How does a small helical protein hold a surface where oily side chains lie among charged ones? It has to cover the hydrophobic groups without stranding a charge or a backbone polar group away from water. That is the problem posed by our target, the molybdopterin synthase sulfur carrier subunit from Verrucomicrobiota. Every structure and effect described here comes from computation, and none from experiment.

The target sequence: MNSEERTVRLLLFAQARELLGFREHWVSVRAEETPREILERIAPGFFEKIPGARVSLDLEYCSWDAPVGDADEMAVLPPVSGG

The starting minibinder, 94 residues long: GREELVEALKELEEMLSGEGFRRFREEMEDEEAASKALMYIHYLVAEFEEDENRDIEMVKRNARKLIELLRRYSSSPNARRAIELAERILEELD

Computed backbone of the complex, before any changes:
Amino acid sequence: MNSEERTVRLLLFAQARELLGFREHWVSVRAEETPREILERIAPGFFEKIPGARVSLDLEYCSWDAPVGDADEMAVLPPVSGG
Amino acid sequence: GREELVEALKELEEMLSGEGFRRFREEMEDEEAASKALMYIHYLVAEFEEDENRDIEMVKRNARKLIELLRRYSSSPNARRAIELAERILEELD
């Protein structure tokens, strides 16, 4: 069981930025946490309001349910519009 | 002007579709590079959806990174087009 905390820079764009009111925020995380878990605790109800948002870790797309691991940056990107 | 910038970003946004990713992947024959290119495109498009507090330097940096990545994939029509659009964005921001 690894319980070490580390810091990740959370970057928000577009709708997420409007909803939460900031562009970036430093967040304490555990490596086994997922972006979904992190965002649910920072912004309860986020996925109800922006259900198609995407996430990247260190400038690479990832699953919302993959562990954050040793990433330094997590970005929340708006949904891709189908038009 | 701003209209040309908006048009370039709209065309880049169309490349983010599921079909856009598939075409990049097929044309570039490099899934990692294709995913990275689409991620840069996504960052560019997302930053311009806001009317305020745009980080213009991040936009320029990411546009340059997209161009740098895609120049070695010049056999891909979508890569060539993305380069053209990114260059147009840089011109409009200068």

Substitutions are always in the binder. Each design is built from, and compared with, the best so far, which we call the parent sequence.

Q: The binder's Glu47 forms salt bridges with target Arg17 and Arg23, while its Glu49 and Asp55 only graze the surface. What happens with leucine in place of Glu47, valine in place of Glu49 and glutamine in place of Asp55?

A: The combination is predicted to be very harmful, and no reliable complex emerges. Losing the salt bridges is a plausible cause, though the substitutions cannot be separated.

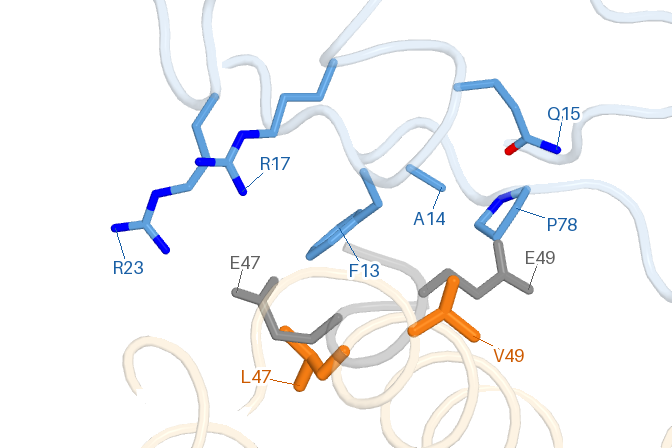
Leucine in place of Glu47 and valine in place of Glu49 near target Ala14, Arg17 and Arg23, with old side chains gray, new ones orange and target residues blue. In every panel, a dashed line is a polar contact in that particular model; the text counts only contacts that most of the models share.

Q: What about aspartate in place of Ser17, alanine in place of Glu50 and leucine in place of Asp55? Glu50 lies against target Ala14 and Arg17, near the like charge of Glu18; the others hardly reach the target.

A: This too is predicted to be very harmful. The binder's placement becomes uncertain, so contacts cannot tell us why.

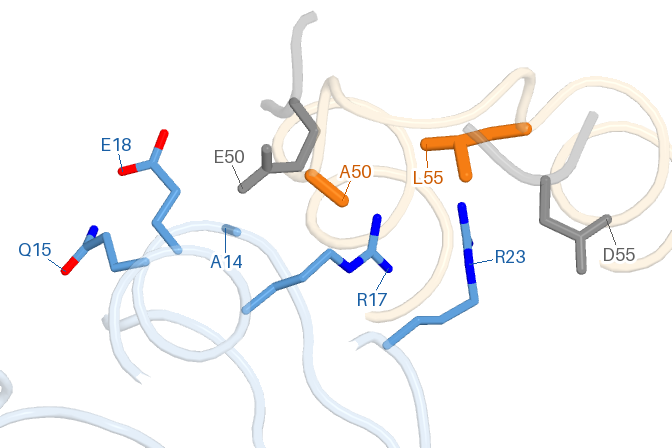
Alanine in place of Glu50 and leucine in place of Asp55, overlaid on the earlier pose near target Ala14, Arg17, Glu18 and Arg23.

Q: Met39, on the binder's third helix, rests on target Leu59 and Tyr61. What does valine in place of Met39 do?

A: It is predicted to be very helpful and enters the parent sequence. Valine keeps those partners and adds target Ser56 and Glu60, while binder Phe21 and Tyr40 reach target Tyr61 and Leu59, respectively. A compact side chain probably lets the helix settle closer.

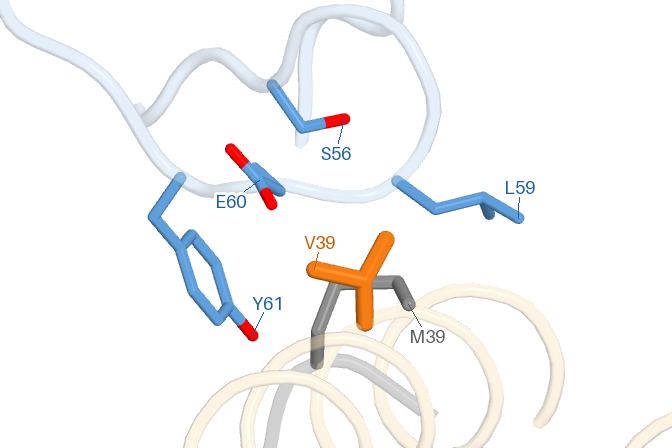
Valine in place of Met39, with target Ser56, Leu59, Glu60 and Tyr61.

Q: Given its contacts with target Ser56, Leu59, Glu60 and Tyr61, what do we expect from tyrosine in place of Val39?

A: The prediction is very harmful. The ring meets target Ala75 and Leu77 but leaves Glu60 and Tyr61, and binder Leu38 loses its backbone hydrogen bond to that tyrosine. The extra bulk seems to shift the helix.

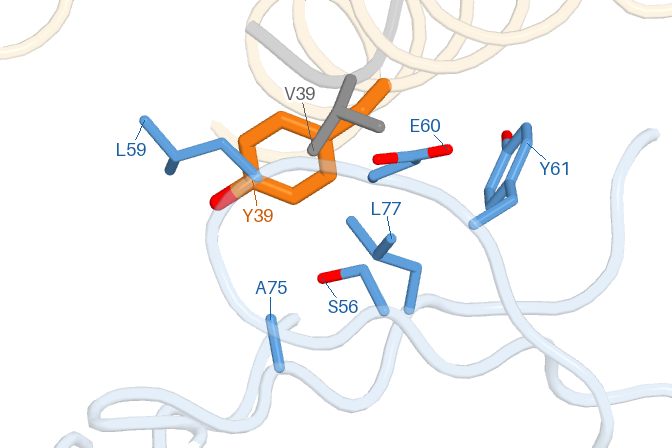
Tyrosine in place of Val39, with target Ser56, Leu59, Tyr61, Ala75 and Leu77.

Q: Binder Tyr43 touches target Leu11, Phe13, Leu59, Ala75 and Leu77 and hydrogen-bonds to Glu73. Binder Leu16 meets target Val80, and binder Arg54 skims target Arg23. What follows from histidine in place of Leu16, isoleucine in place of Tyr43 and methionine in place of Arg54?

A: Together they are predicted to be very harmful. His16 gains a hydrogen bond to target Tyr61, but Ile43 retains only target Phe13. Isoleucine may fit poorly, although the other substitutions could share the blame.

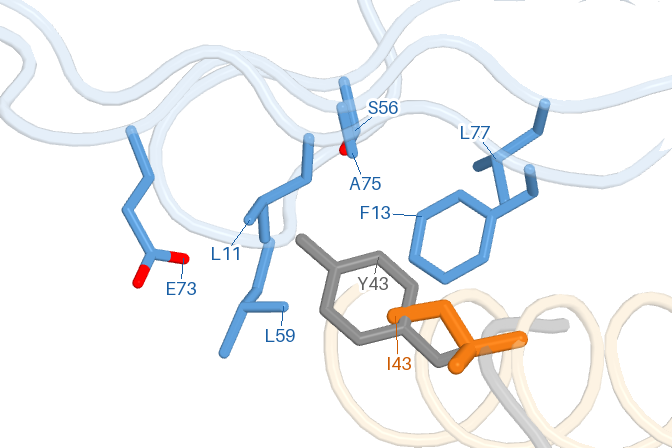
Isoleucine in place of Tyr43, with target Leu11, Phe13, Leu59 and Glu73.

Q: Suppose we probe the same hydrophobic patch with only methionine in place of Tyr43?

A: That is predicted to be harmless, with no real gain, so the parent sequence keeps tyrosine. Methionine touches target Phe13 and Leu59, suggesting that the ring and its hydrogen bond are dispensable.

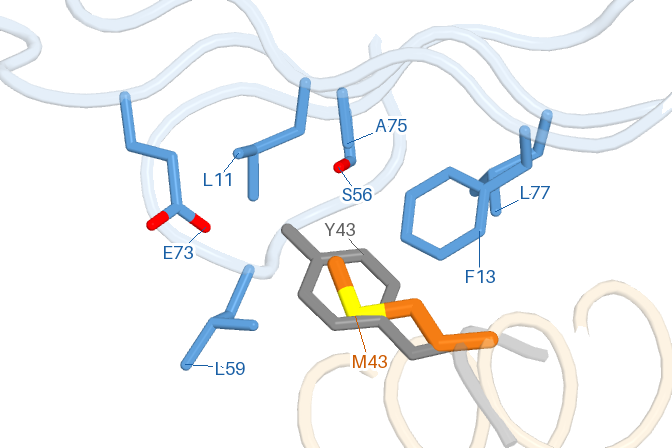
Methionine in place of Tyr43, with target Phe13, Leu59 and Glu73.

Q: Binder His42 hydrogen-bonds to target Tyr61 and the backbone of Pro78, and lies against Leu77, Pro78 and Val80. How does methionine in place of His42 fare?

A: It is predicted to be very harmful, leaving no dependable binding arrangement. Methionine can offer packing but cannot reproduce the ring's hydrogen bonds, which probably position the binder.

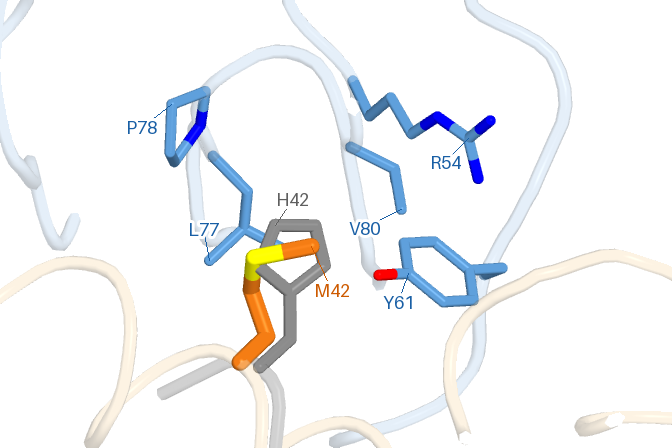
Methionine in place of His42, with target Tyr61, Leu77, Pro78 and Val80.

Q: Binder Ser35 brushes target Leu59 and Tyr61, while binder Tyr43 covers the hydrophobic patch and Glu50 meets target Ala14 and Arg17. What of asparagine in place of Ser35, methionine in place of Tyr43 and leucine in place of Glu50?

A: This design is predicted to be harmful. Leu50 touches target Ala14, Gln15 and Glu18, but binder Ala46 leaves target Phe13 and Pro78. The contacts single out no culprit.

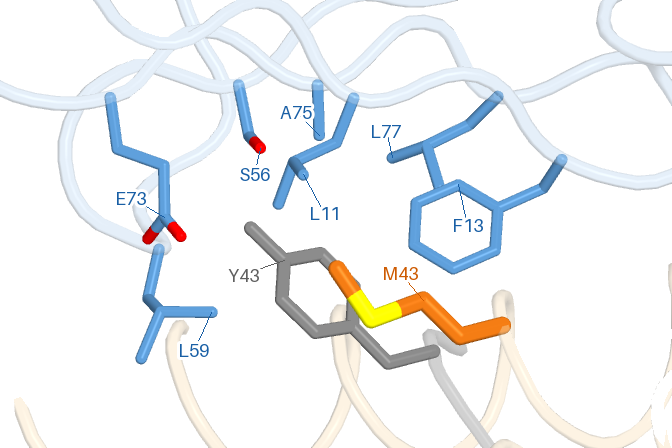
Methionine in place of Tyr43, with target Phe13, Leu59 and Leu77.

Q: Consider glutamate in place of Ser17, aspartate in place of Lys36 and leucine in place of Asn53. The serine grazes target Val80 and Ser81, the lysine leans on target Leu59, and the asparagine's backbone hydrogen-bonds to target Arg23. What results?

A: The set is predicted to be very harmful. Glu17 meets target Val80 and Asp36 still touches target Leu59, but the backbone hydrogen bonds from binder positions 53 and 38 disappear, which may account for the cost.

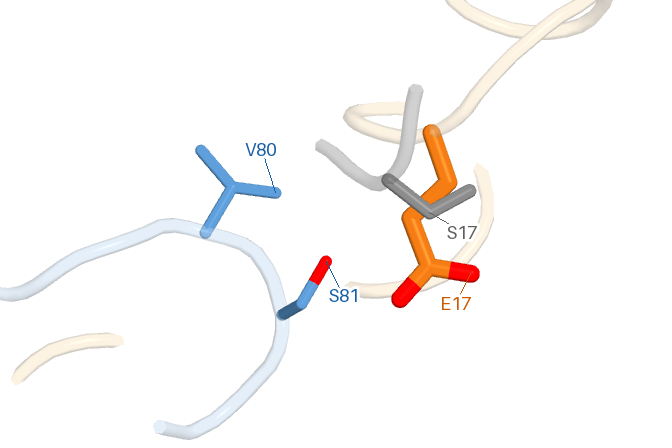
Glutamate in place of Ser17, with target Val80 and Ser81.

Q: Binder Glu50 sits on target Ala14 and Arg17, close to the negative Glu18. What does phenylalanine in place of Glu50 bring?

A: It is predicted to be harmful. The ring covers target Ala14, Gln15 and Glu18, yet binder Leu16, Phe21 and Tyr43 lose contacts. Accommodating it may move the binder enough to outweigh any relief from repulsion.

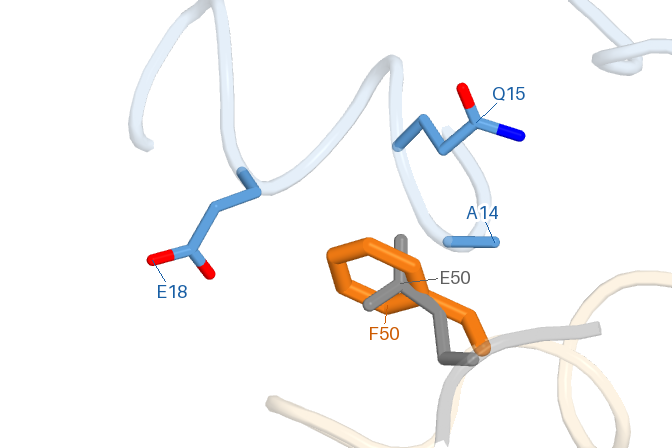
Phenylalanine in place of Glu50 near target Ala14, Gln15 and Glu18, with the old binder overlaid on the new pose.

Q: And glutamate in place of Tyr43, whose ring lies on the hydrophobic patch and bonds to target Glu73?

A: Here the prediction is very harmful. Glutamate touches target Phe13 and Leu77 and approaches the like charge of Glu73. Since methionine is tolerated, the likely trouble is a negative charge in these oily, acidic surroundings.

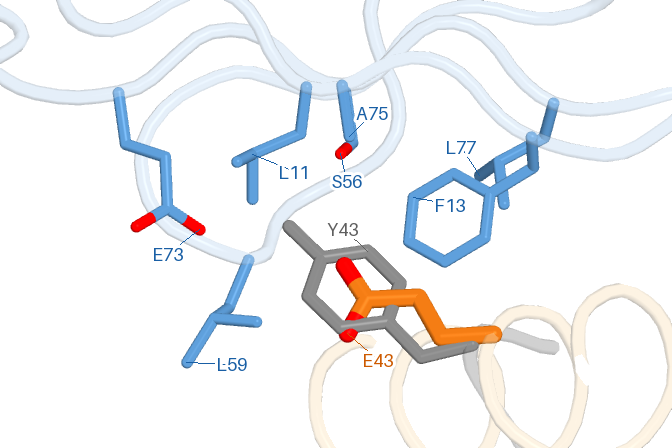
Glutamate in place of Tyr43, with target Phe13, Glu73 and Leu77.

Q: Binder Tyr43 and Met58 both touch target Phe13, and binder Glu49 meets target Ala14 and Pro78. What happens with methionine in place of Tyr43, glutamine in place of Glu49 and serine in place of Met58?

A: The trio is predicted to be helpful and joins the parent sequence. Met43 keeps target Phe13, Gln49 keeps target Ala14, and Ser58 has no lasting partner, while binder His42 gains target Arg54. Methionine alone is neutral, so the benefit presumably involves the other substitutions, but the contacts do not explain it.

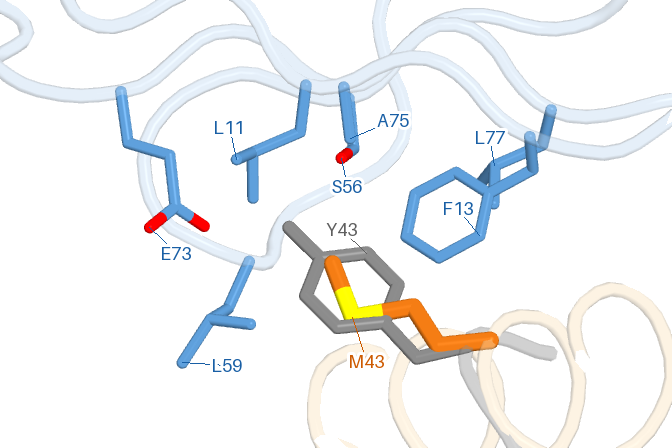
Methionine in place of Tyr43, with target Leu11, Phe13 and Leu77.

Q: Binder Phe21 touches target Tyr61, binder His42 bonds to target Tyr61 and Pro78, and binder Ala46 faces target Phe13 and Pro78. What about tyrosine in place of Phe21, phenylalanine in place of His42 and leucine in place of Ala46?

A: This is predicted to be very harmful, with no trustworthy model of the complex. Losing histidine's hydrogen bonds is a likely cause, and crowding at position 46 may contribute.

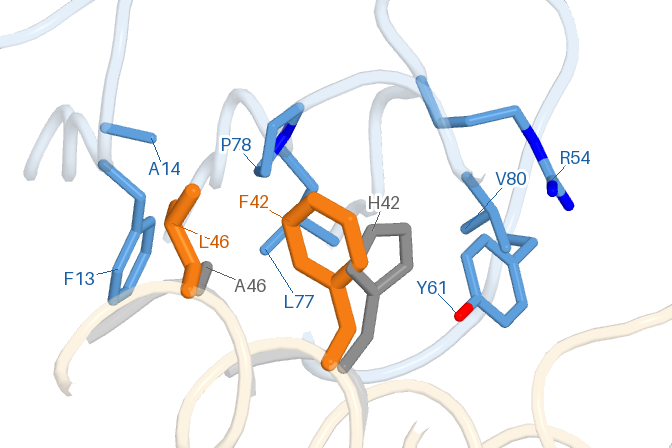
Phenylalanine in place of His42 and leucine in place of Ala46, overlaid on the earlier pose near target Phe13, Tyr61 and Pro78.

Q: Binder Glu50 now touches target Ala14, still near Glu18. What does leucine in place of Glu50 do by itself?

A: It is predicted to be harmless, about level with the parent sequence, and is not kept. Leucine lies against target Ala14, Gln15 and Glu18, and binder Glu47 gains a hydrogen bond to that alanine's backbone. Binder Ala46 loses target Phe13 and Pro78, so gains and losses may cancel.

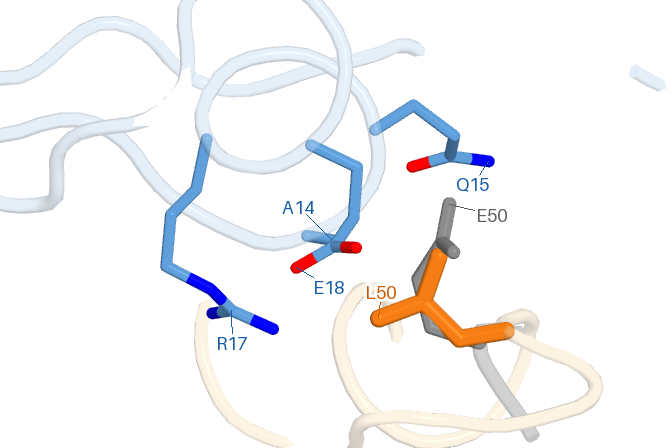
Leucine in place of Glu50 near target Ala14, Gln15 and Glu18, with the old binder overlaid on the new pose.

Q: Binder Ser35 makes only glancing contact, the backbone of Leu38 bonds to target Tyr61, and binder Asp55 now forms a salt bridge with target Arg23. How do threonine in place of Ser35, glutamine in place of Leu38 and isoleucine in place of Asp55 fare?

A: They are predicted to be very harmful, and the binder finds no convincing position. Removing the salt bridge or disturbing the binder's own packing could be responsible.

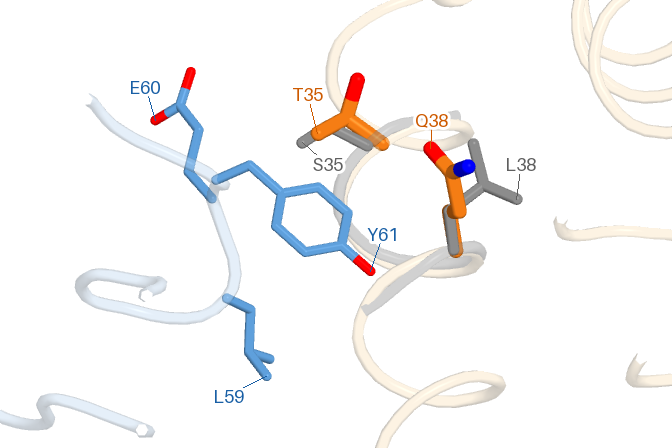
Threonine in place of Ser35 and glutamine in place of Leu38, with target Leu59, Glu60 and Tyr61.

Q: Take leucine in place of Lys36, serine in place of His42 and tyrosine in place of Gln49. On the target, the lysine touches Leu59, the histidine bonds to Tyr61 and Pro78, and the glutamine meets Ala14. What do we expect?

A: The design is predicted to be very harmful and cannot be placed reliably. Serine is probably too short to span histidine's partners, though its effect is not isolated.

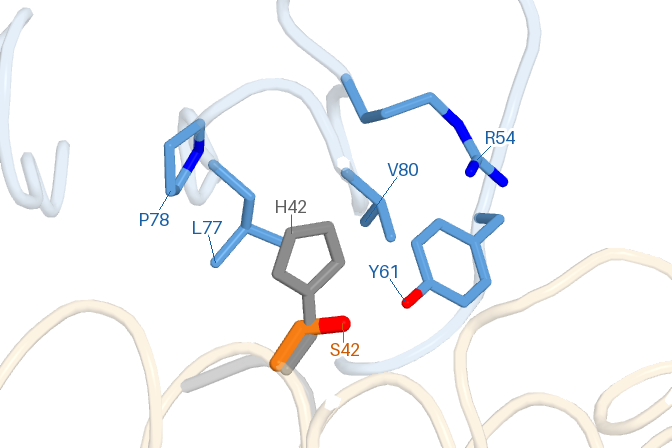
Serine in place of His42, overlaid on the earlier pose near target Tyr61, Leu77 and Pro78.

Q: Binder Glu13 skims target Val80 and Ser81, binder Ala46 touches target Phe13 and Pro78, and binder Glu50 meets target Ala14. What comes of asparagine in place of Glu13, valine in place of Ala46 and leucine in place of Glu50?

A: The combination is predicted to be helpful and becomes the parent sequence. Asn13 touches target Val80 and hydrogen-bonds to the backbone of Ser81. Binder Val46 meets target Ala14 and Pro78, while the leucine covers target Ala14, Gln15 and Glu18. Valine may restore packing that position 46 loses with the leucine alone, but asparagine could matter as much.

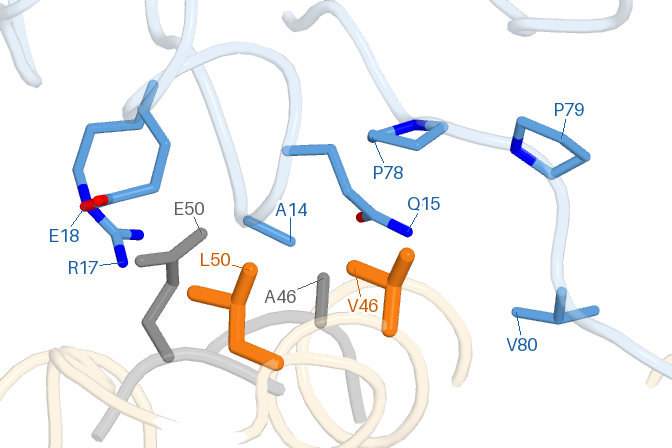
Valine in place of Ala46 and leucine in place of Glu50, with target Ala14, Gln15, Glu18 and Pro78.

Q: Binder Val39 sits by target Leu59 and Tyr61, and binder Val46 and Leu50 share target Ala14. What about methionine in place of Val39, histidine in place of Val46 and serine in place of Leu50?

A: This is predicted to be very harmful, yielding no credible complex. It reverses the earlier gain at position 39, and the polar replacements probably weaken the packing around target Ala14.

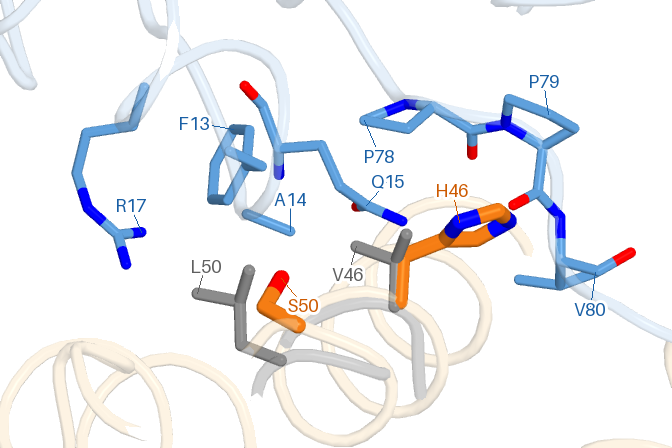
Histidine in place of Val46 and serine in place of Leu50, overlaid on the earlier pose near target Ala14, Gln15 and Pro78.

The best design overall carries Asn13, Val39, Met43, Val46, Gln49, Leu50 and Ser58, and is predicted to be far better than the start.

Its sequence: GREELVEALKELNEMLSGEGFRRFREEMEDEEAASKALVYIHMLVVEFQLDENRDIESVKRNARKLIELLRRYSSSPNARRAIELAERILEELD

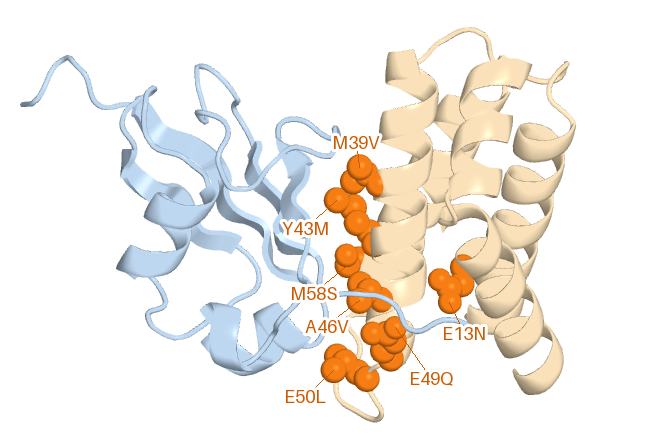
The final complex, with the target pale blue, the binder pale orange and side chains that differ from the start as orange spheres.

The predictions favor an interface carried by the binder's third helix. They favor compact valine at position 39, against target Leu59 and Tyr61, and histidine at 42, bonding to target Tyr61 and the Pro78 backbone. Position 43 accepts tyrosine or methionine over target Phe13. Valine at 46 and leucine at 50 suit the surface around target Ala14, with asparagine at 13 reaching target Ser81, though their benefit appears only as a group. Around the edge, the best model has binder Gln49 bonding to target Pro79 and Ser81, and binder Glu47 and Asp55 pairing with target Arg17 and Arg23, respectively.

The predictions argue against long or bulky side chains at binder position 39, replacing His42, a negative charge at 43 and phenylalanine at 50. Less certainly, because those substitutions always come with others, they argue against removing the acids that face the target's arginines.